# Shaping an antibody Fv against an ArsR/SmtB regulator

Target, a Streptomyces metalloregulator of the ArsR/SmtB transcription factor family: MDAQQTRAAVAVLKALADPTRFTVLWELGRGERPVGELAELAGVQVAAVSQHLARLRSAGLVVSRREGTRIYYRAAGDHVRALLEDAFLVAGAVADSPGARRRPGPDA

Starting Fv: VH: QVQLVQSGAEVKKPGASVKVSCKAFGYTSTRDLIHWVRQAPGQGLEWVGWIAQKYGLTRYAQKFQGRVTMTRDTSISTAYMELSRLRSDDTAVYYCARSGGLFEDPAIDYWGQGTMVTVSS VL: DIQMTQSPSSVSASVGDRVTIACQASQSILPYLNWYQQRPGKAPQLLIYKASTLQSGVPSRFSGSGSGTDFTLTINSLQPEDFATYYCQQDSILSTTFGGGTKLEIK

Folding the sequences together gives this model.
């Protein structure tokens, strides 16, 4: 794997490394949505969602289409949904591993 | 297309454990979720949890945390639910049911025949 | 947890009647609501998903509507096979909740 491939893979992961941006992309994995609906689902202002969408689009993770005065977003493809699913399932499996996520107390 | 076949009825005493199996036949995907849903006599449906087939991640309803364990053996296409410290209000039919992966068709579209678990003194 | 309130808990109706069953979520679930039919002694069967999409093989006399928090299932011109119990379900996938059910009985 060359340095360009490494940088590209890391850029994708960095695009997901924000709780709100992950939530926005997660909701887009479930279906195409206008920005206003995404703001409601993520519990943030439309302007904030628009900034997150710009970063996701720059990373190639979402695409958009215009219908009248509305802009709709969706996940770029099945490969993005698979990435999201694996990230979630891996994180859950890691958290459930014996001893993996324990924070030591003063006695540990 | 998909058929889910469950283990037979069980009669248990309070304090015991029960383990119900659910074998899948036909087309399956490693991204499938197997849900467990129970129904007490004359009552409604109650979600117990799901287990993802690919990595074995589980999600349990809060009511069952600490008493339920879901496992699977992908080599024989079988999921299991074990419920411990049984009490009389655990008497129910326990269904296994399948949905696609987290981003596929999320509706529960195939159901097992149900397993009656009776808890009596 | 998202709570699902289903009403009525039971209804008596005659063949040919129109019946509407309501389901209310404690918070917006846009539009991730499914409807199931359960005949006596049988496992539930998927009827409608994503609030309004009929599952393959479901008769057109069934329809679903709603978004946000308020959803309805409508059965036009009841048939004898429609006397069953109906459940709504919020479908967050990570956790899910069924409504309490509506038993539809023949008058």
């Amino acid at each position: 794997m060359d340095a360009q491939q490494t940088r590209a893979a890391v850029a994708v992961l960095k695009a997901l490394a924000d709780p709100t941006r992950f939530t926005v992309l997660w909701e887009l994995g479930r279906g195409e949505r206008p920005v206003g609906e995404l703001a409601e689902l993520a519990g943030v202002q439309v302007a904030a969602v628009s900034q997150h969408l710009a970063r996701l689009r720059s990373a190639g993770l979402v695409v958009s289409r215009r219908e009248g005065t509305r802009i709709y977003y969706r996940a770029a493809g099945d490969h993005v949904r698979a990435l999201l699913e694996d990230a979630f399932l891996v994180a859950g499996a890691v958290a459930d591993s014996p001893g993996a996520r324990r924070r030591p107390g003063p006695d540990a | 297309q998909v058929q889910l076949v469950q283990s037979g009825a069980e009669v248990k005493k309070p304090g015991a454990s029960v383990k119900v199996s659910c074998k899948a036949f036909g087309y399956t995907s490693t991204r499938d979720l197997i849900h467990w849903v129970r129904q007490a006599p004359g009552q409604g449906l109650e979600w117990v949890g799901w287990i993802a087939q690919k990595y074995g991640l589980t999600r349990y309803a809060q009511k069952f945390q600490g008493r339920v364990t879901m496992t699977r053996d992908t080599s024989i296409s079988t999921a299991y639910m074990e419920l411990s410290r049984l009490r009389s209000d655990d008497t129910a039919v326990y269904y296994c049911a399948r949905s696609g992966g987290l981003f596929e068709d999320p509706a529960i579209d195939y159901w097992g025949q149900g397993t009656m678990v009776t808890v009596s003194s | 947890d998202i709570q699902m309130t289903q009403s009525p808990s039971s209804v008596s109706a005659s063949v040919g009647d129109r019946v509407t069953i309501a389901c209310q979520a404690s918070q917006s679930i846009l539009p991730y609501l499914n409807w199931y039919q359960q005949r006596p002694g049988k496992a539930p069967q998927l009827l409608i998903y994503k609030a309004s999409t009929l599952q393959s093989g479901v008769p057109s006399r069934f329809s679903g509507s709603g978004s946000g928090t308020d959803f309805t299932l409508t059965i036009n011109s009841l048939q004898p096979e429609d006397f069953a119990t109906y459940y709504c379900q919020q479908d967050s996938i990570l956790s899910t909740t069924f409504g309490g059910g509506t038993k539809l009985e023949i008058k």

The site is mostly helical. Hydrophobic W26, L84, F88 and L89 lie among basic R30, R33 and R81 and acidic D78, E85, D86 and D96. Target residues have no prefix, while H: and L: mark the binder's heavy and light chains, each numbered sequentially. All structures, and all gains or losses in binding, are computed rather than measured.

## CDR-H2 and its neighbouring loops

Q: What happens with H:Y55→F and H:L57→D in CDR-H2, plus L:Y32→F in CDR-L1?

A: Predicted affinity falls, so the starting Fv remains the working design. The variant cannot be placed reliably. Originally, H:Y55 and H:L57 cover the helix around L89, and L:Y32 hydrogen-bonds to R33. Removing hydroxyls or putting charge against hydrophobic residues could each contribute.

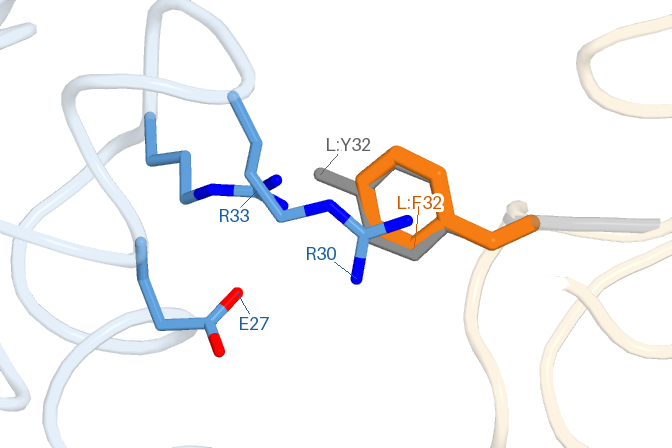
L:Y32→F laid onto the earlier pose near E27, R30 and R33, with the old side chain gray, the new one orange and target residues blue. Dashes in these pictures mark polar contacts in a single prediction; the description keeps to bonds found in a majority of the models.

Q: How about H:T58→A in CDR-H2 with H:D105→P in CDR-H3?

A: Predicted binding is improved, and both enter the working design. H:T58 only grazes D96, and neither new residue steadily touches the target. Elsewhere, H:A52 meets L89 and L:I93 meets W26, suggesting an indirect effect through loop shape.

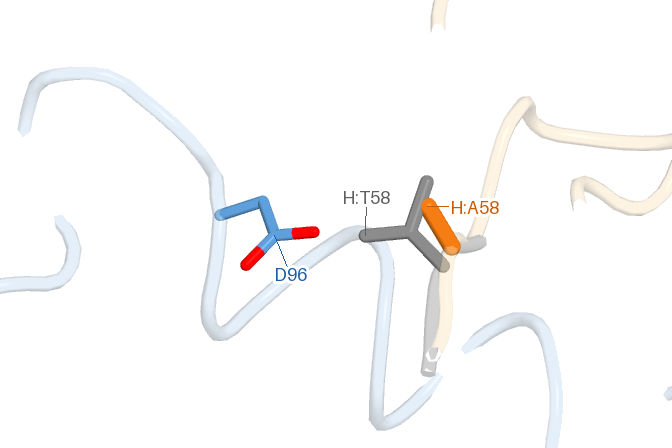
H:T58→A beside D96.

Q: What does H:F103→I do alone in CDR-H3?

A: Predicted affinity rises, and the substitution is kept. Like phenylalanine, isoleucine contacts W26, G29, R30, R81, L84 and E85, but its backbone also hydrogen-bonds to R30 and E85. The smaller side chain may let the loop settle closer. Meanwhile, H:Y55 gains a hydrogen bond to D86, and H:R31 trades its D86 salt bridge for one with D78.

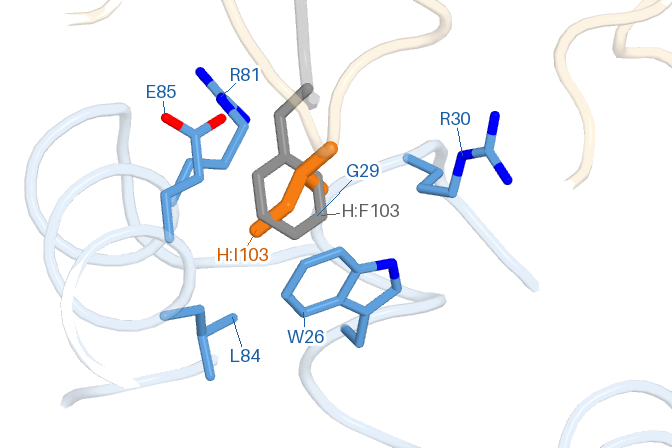
H:F103→I among W26, G29, R30, R81, L84 and E85.

Q: Suppose H:L57→D comes with L:L30→F in CDR-L1 and L:T96→W in CDR-L3?

A: Predicted binding is essentially unchanged, and none is adopted. Aspartate keeps leucine's L89 contact, loses G92 and hydrogen-bonds to the A93 backbone, while the salt bridge from H:R59 to D96 disappears. Gains and losses may cancel. Neither light-chain position engages the target before or after.

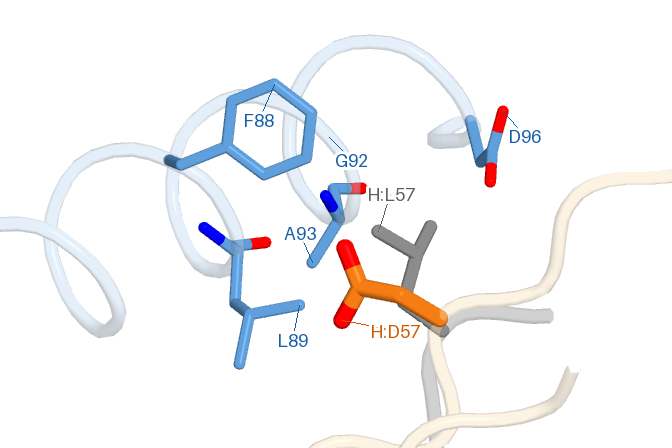
H:L57→D near F88, L89, G92, A93 and D96.

## The CDR-H3 tip and CDR-L1

Q: How does H:L102→Y fare alongside L:Y32→D?

A: Predicted affinity falls sharply, and the variant, which has no dependable pose, is dropped. H:L102 normally nestles against W26, E85, F88 and L89, where tyrosine may be too bulky. L:D32 also lacks the ring that lies against R30, so either substitution could be responsible.

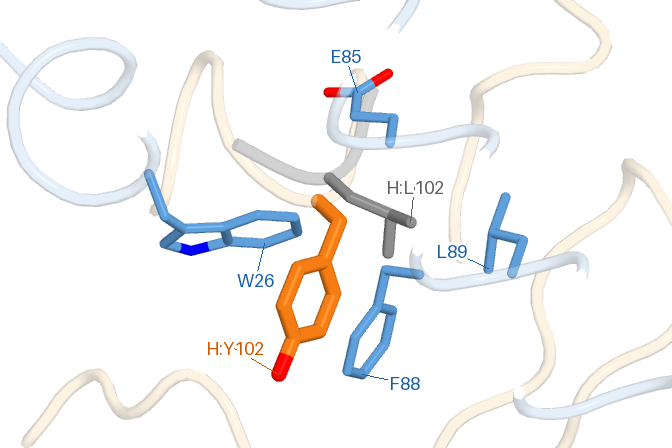
H:L102→Y with W26, E85, F88 and L89.

Q: And H:I103→Y with L:Y32→V?

A: This is a far poorer predicted binder and is set aside. Its placement is uncertain, but tyrosine might crowd the space between W26 and L84, and valine cannot reproduce the hydrogen bond from L:Y32 to R33.

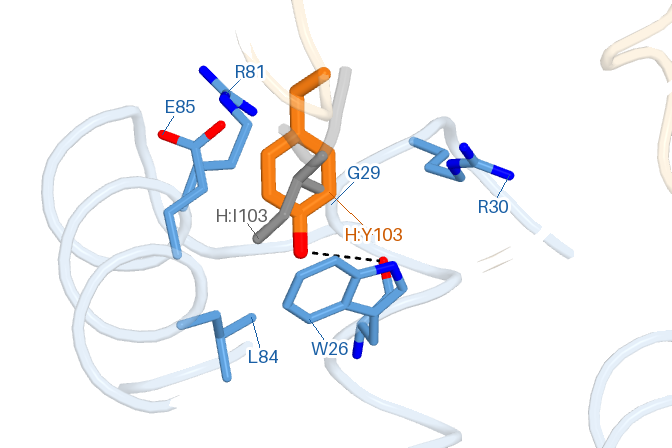
H:I103→Y among W26, R30, R81, L84 and E85.

Q: What if H:L102→R accompanies L:Y32→D?

A: Predicted binding is greatly reduced, and the working design stands. No trustworthy complex emerges. Although E85 and R33 offer opposite charges, burying arginine among hydrophobic residues is probably costly. That cost cannot be separated from losing L:Y32.

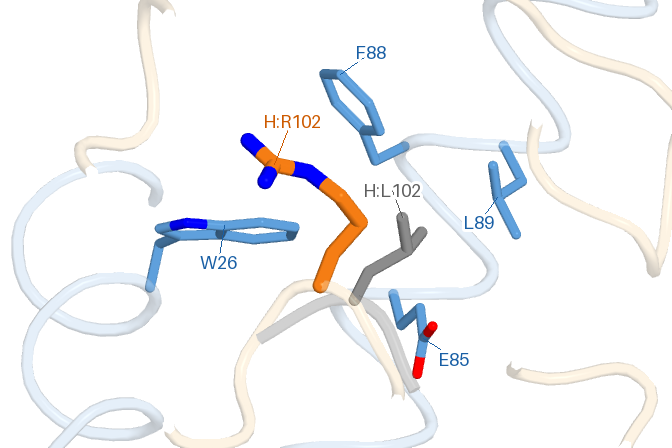
H:L102→R with W26, E85, F88 and L89.

## The flanks around L89 and R30

Q: What follows from H:Y55→W and H:R59→L, both in CDR-H2?

A: Predicted affinity falls, and neither is kept. Tryptophan still covers D86, L89 and V90 but lacks tyrosine's hydrogen bond to D86. Leucine gives up the D96 salt bridge. These acidic residues appear to prefer polar partners.

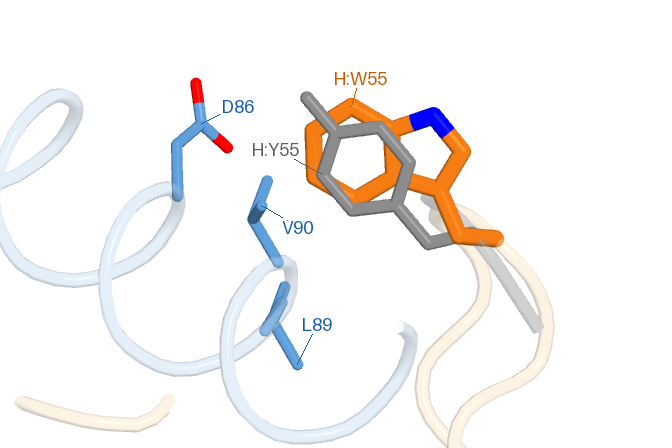
H:Y55→W against D86, L89 and V90.

Q: What about L:L30→F together with L:D91→E and L:S92→H in CDR-L3?

A: The variant is a better predicted binder and becomes the working design. The contacts do not readily explain why. Both CDR-L3 positions retain backbone hydrogen bonds to R30, L:E91 loses aspartate's salt bridge to it, and L:F30 makes no lasting contact. Elsewhere, H:E104 now leans on R81.

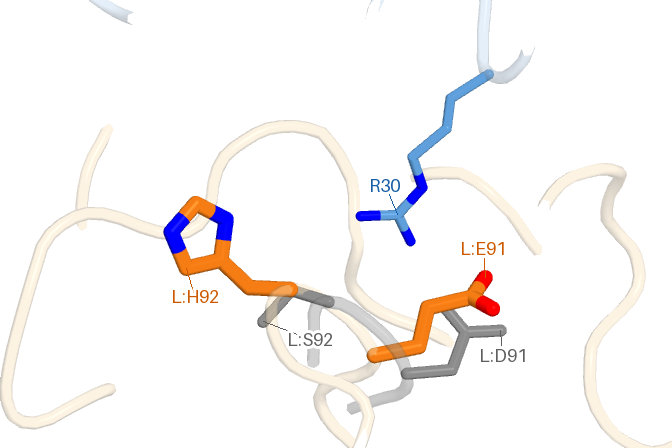
L:D91→E and L:S92→H beside R30.

Q: How do H:L57→Y, L:H92→Y and the CDR-H3 substitution H:G101→S perform together?

A: Predicted binding is reduced, so all are discarded. H:Y57 reaches F88 and H:S101 hydrogen-bonds to E85, but L:Y92 loses the backbone bond to R30. H:R59 also lets go of D96, and H:E104 approaches the like-charged D78. These costs seem to outweigh the added contacts.

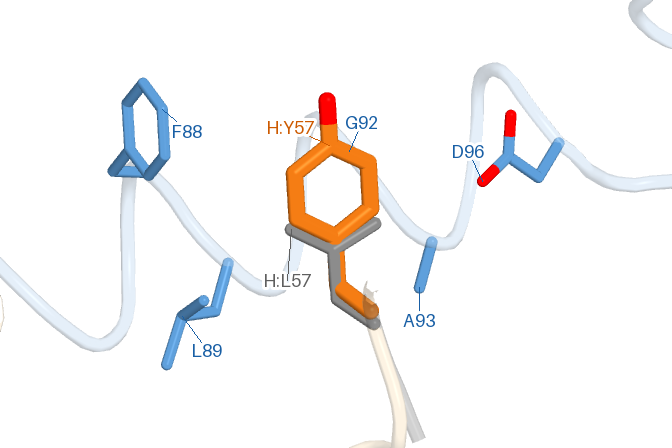
H:L57→Y near F88, L89, G92, A93 and D96.

Q: What does H:L57→D do by itself?

A: Predicted affinity falls steeply, and leucine stays. Aspartate touches L89 but not G92, and its neighbours loosen: H:A52 leaves L89, H:Y55 leaves V90 and H:R59 leaves D96. Leucine probably helps seat the loop. The earlier, neutral variant with this aspartate has an A93 hydrogen bond missing here, so the penalty appears to depend on the surrounding sequence.

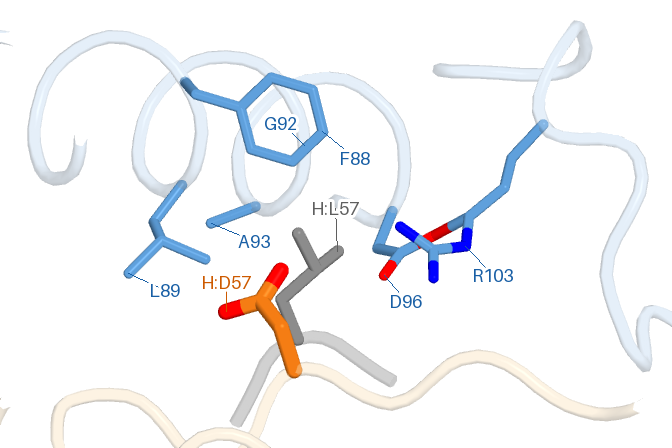
H:L57→D with target residues F88, L89, G92, A93, D96 and R103.

## The charged rim and the core beside it

Q: What comes of H:G100→P and H:E104→S in CDR-H3, with L:P31→D in CDR-L1?

A: Predicted affinity rises, and all three carry forward. L:D31 forms a salt bridge with R33, where proline has no stable contact. H:S104 replaces glutamate's salt bridge to R81 with a hydrogen bond, perhaps also avoiding repulsion from D78. H:P100 stays off the target but may stiffen the loop. L:F30 now rests on E40 and L41. No single substitution can be credited.

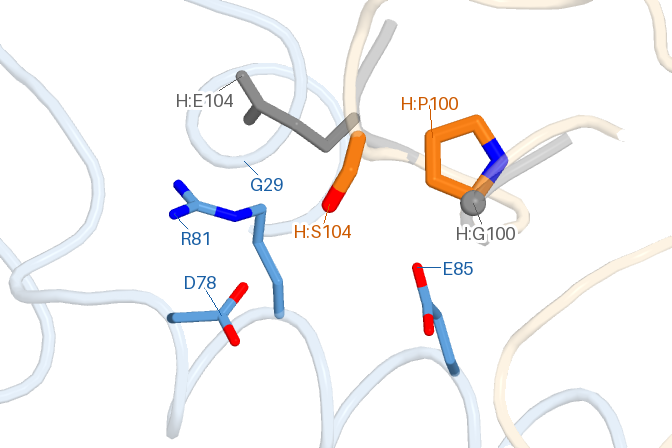
H:E104→S and H:G100→P near G29, D78, R81 and E85.

Q: Where do H:R59→H and L:F30→K lead?

A: To a much poorer predicted binder, which is not retained. Histidine, shorter and mostly neutral, loses the D96 salt bridge. Lysine merely brushes E37 and L41, whereas phenylalanine sits against E40 and L41. H:Y55 also parts from D86, so both flanks seem to suffer.

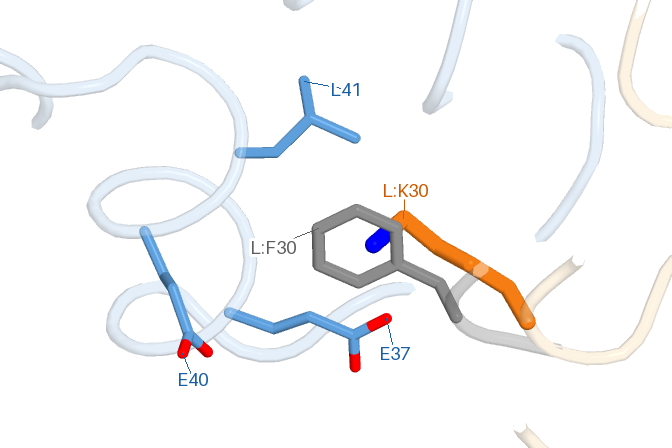
L:F30→K beside E37, E40 and L41.

Q: Suppose H:R31→D in CDR-H1 joins H:L102→R and H:I103→W?

A: Predicted binding is severely reduced, and the variant is rejected without a credible pose. H:R31 ordinarily pairs with D78 and E85, which would likely repel aspartate. The other substitutions bring charge and bulk to the hydrophobic patch around W26. Any of these could hurt.

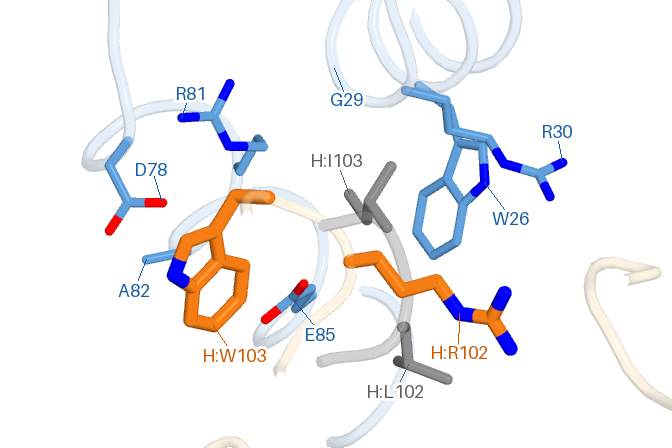
H:I103→W and H:L102→R laid onto the earlier pose near W26, R30, D78, R81 and E85.

Q: In the present working design, what is the effect of H:I103→F?

A: Predicted affinity falls, so isoleucine remains. Phenylalanine touches the same target residues but loses the backbone hydrogen bond to E85. This exchange, isolated in both directions, suggests that a compact side chain positions the backbone better.

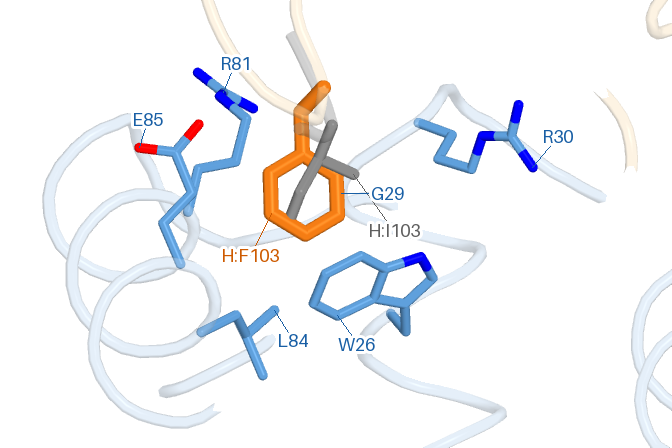
H:I103→F among W26, G29, R30, R81, L84 and E85.

Q: How does H:S104→Q fare with L:D31→T and L:Y32→Q?

A: It is a poorer predicted binder, and the working design holds. H:Q104 touches R81 without serine's hydrogen bond. L:T31 loses the R33 salt bridge, and L:Q32 hydrogen-bonds to R30 in place of E27 and R33. Releasing R33 plausibly contributes to the decline.

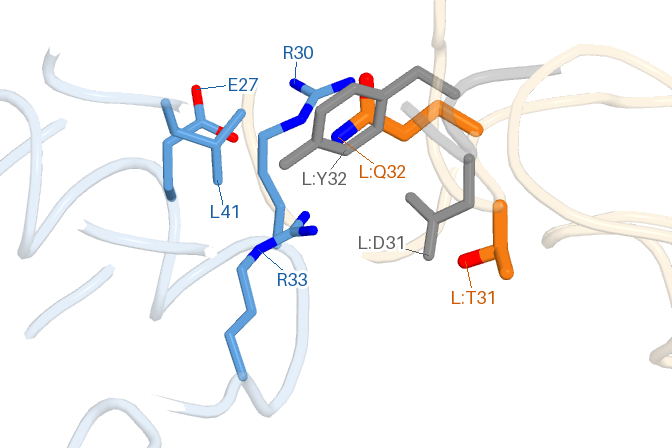
L:Y32→Q and L:D31→T near E27, R30, R33 and L41.

## The whole interface

The best design overall, a far better predicted binder than the start, is: VH: QVQLVQSGAEVKKPGASVKVSCKAFGYTSTRDLIHWVRQAPGQGLEWVGWIAQKYGLARYAQKFQGRVTMTRDTSISTAYMELSRLRSDDTAVYYCARSPGLISPPAIDYWGQGTMVTVSS VL: DIQMTQSPSSVSASVGDRVTIACQASQSIFDYLNWYQQRPGKAPQLLIYKASTLQSGVPSRFSGSGSGTDFTLTINSLQPEDFATYYCQQEHILSTTFGGGTKLEIK

It carries H:T58→A, H:G100→P, H:F103→I, H:E104→S, H:D105→P, L:L30→F, L:P31→D, L:D91→E and L:S92→H, and its interface is modelled with confidence.

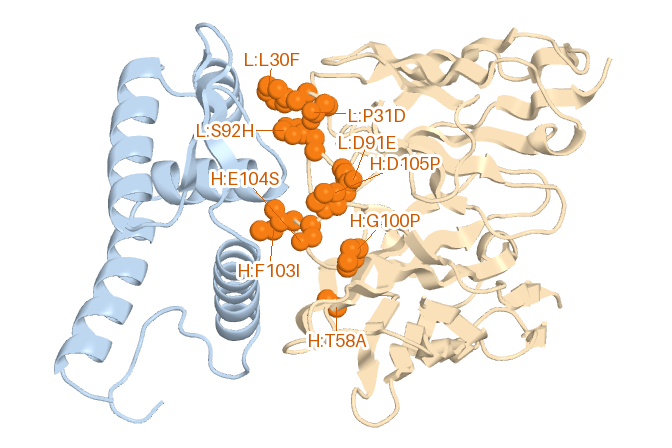
The final complex, with the target pale blue, the binder pale orange and side chains that differ from the start as orange spheres.

At the centre, the predictions favor aliphatic side chains: H:L102 and H:I103 cover the patch around W26 while their backbones hydrogen-bond to E85. The evidence is clearest for H:I103, since H:L102 never changes alone. Along the L89 helix, they favor hydrophobic H:L57 and the ring and hydroxyl of H:Y55.

Around this core, the favored design matches charges. H:R31, H:K54 and H:R59 meet the target's acids, L:D31 and L:Y32 hold R33, and small, polar H:S104 meets R81. L:F30 covers L41, and the CDR-L3 backbone engages R30.

The predictions disfavor aromatics in place of H:I103, charge or bulk at H:L102, and losing L:Y32 or H:R59, though most of these appear only in combined variants. Aspartate at H:L57 is at best tolerated, and on its own it is heavily penalized.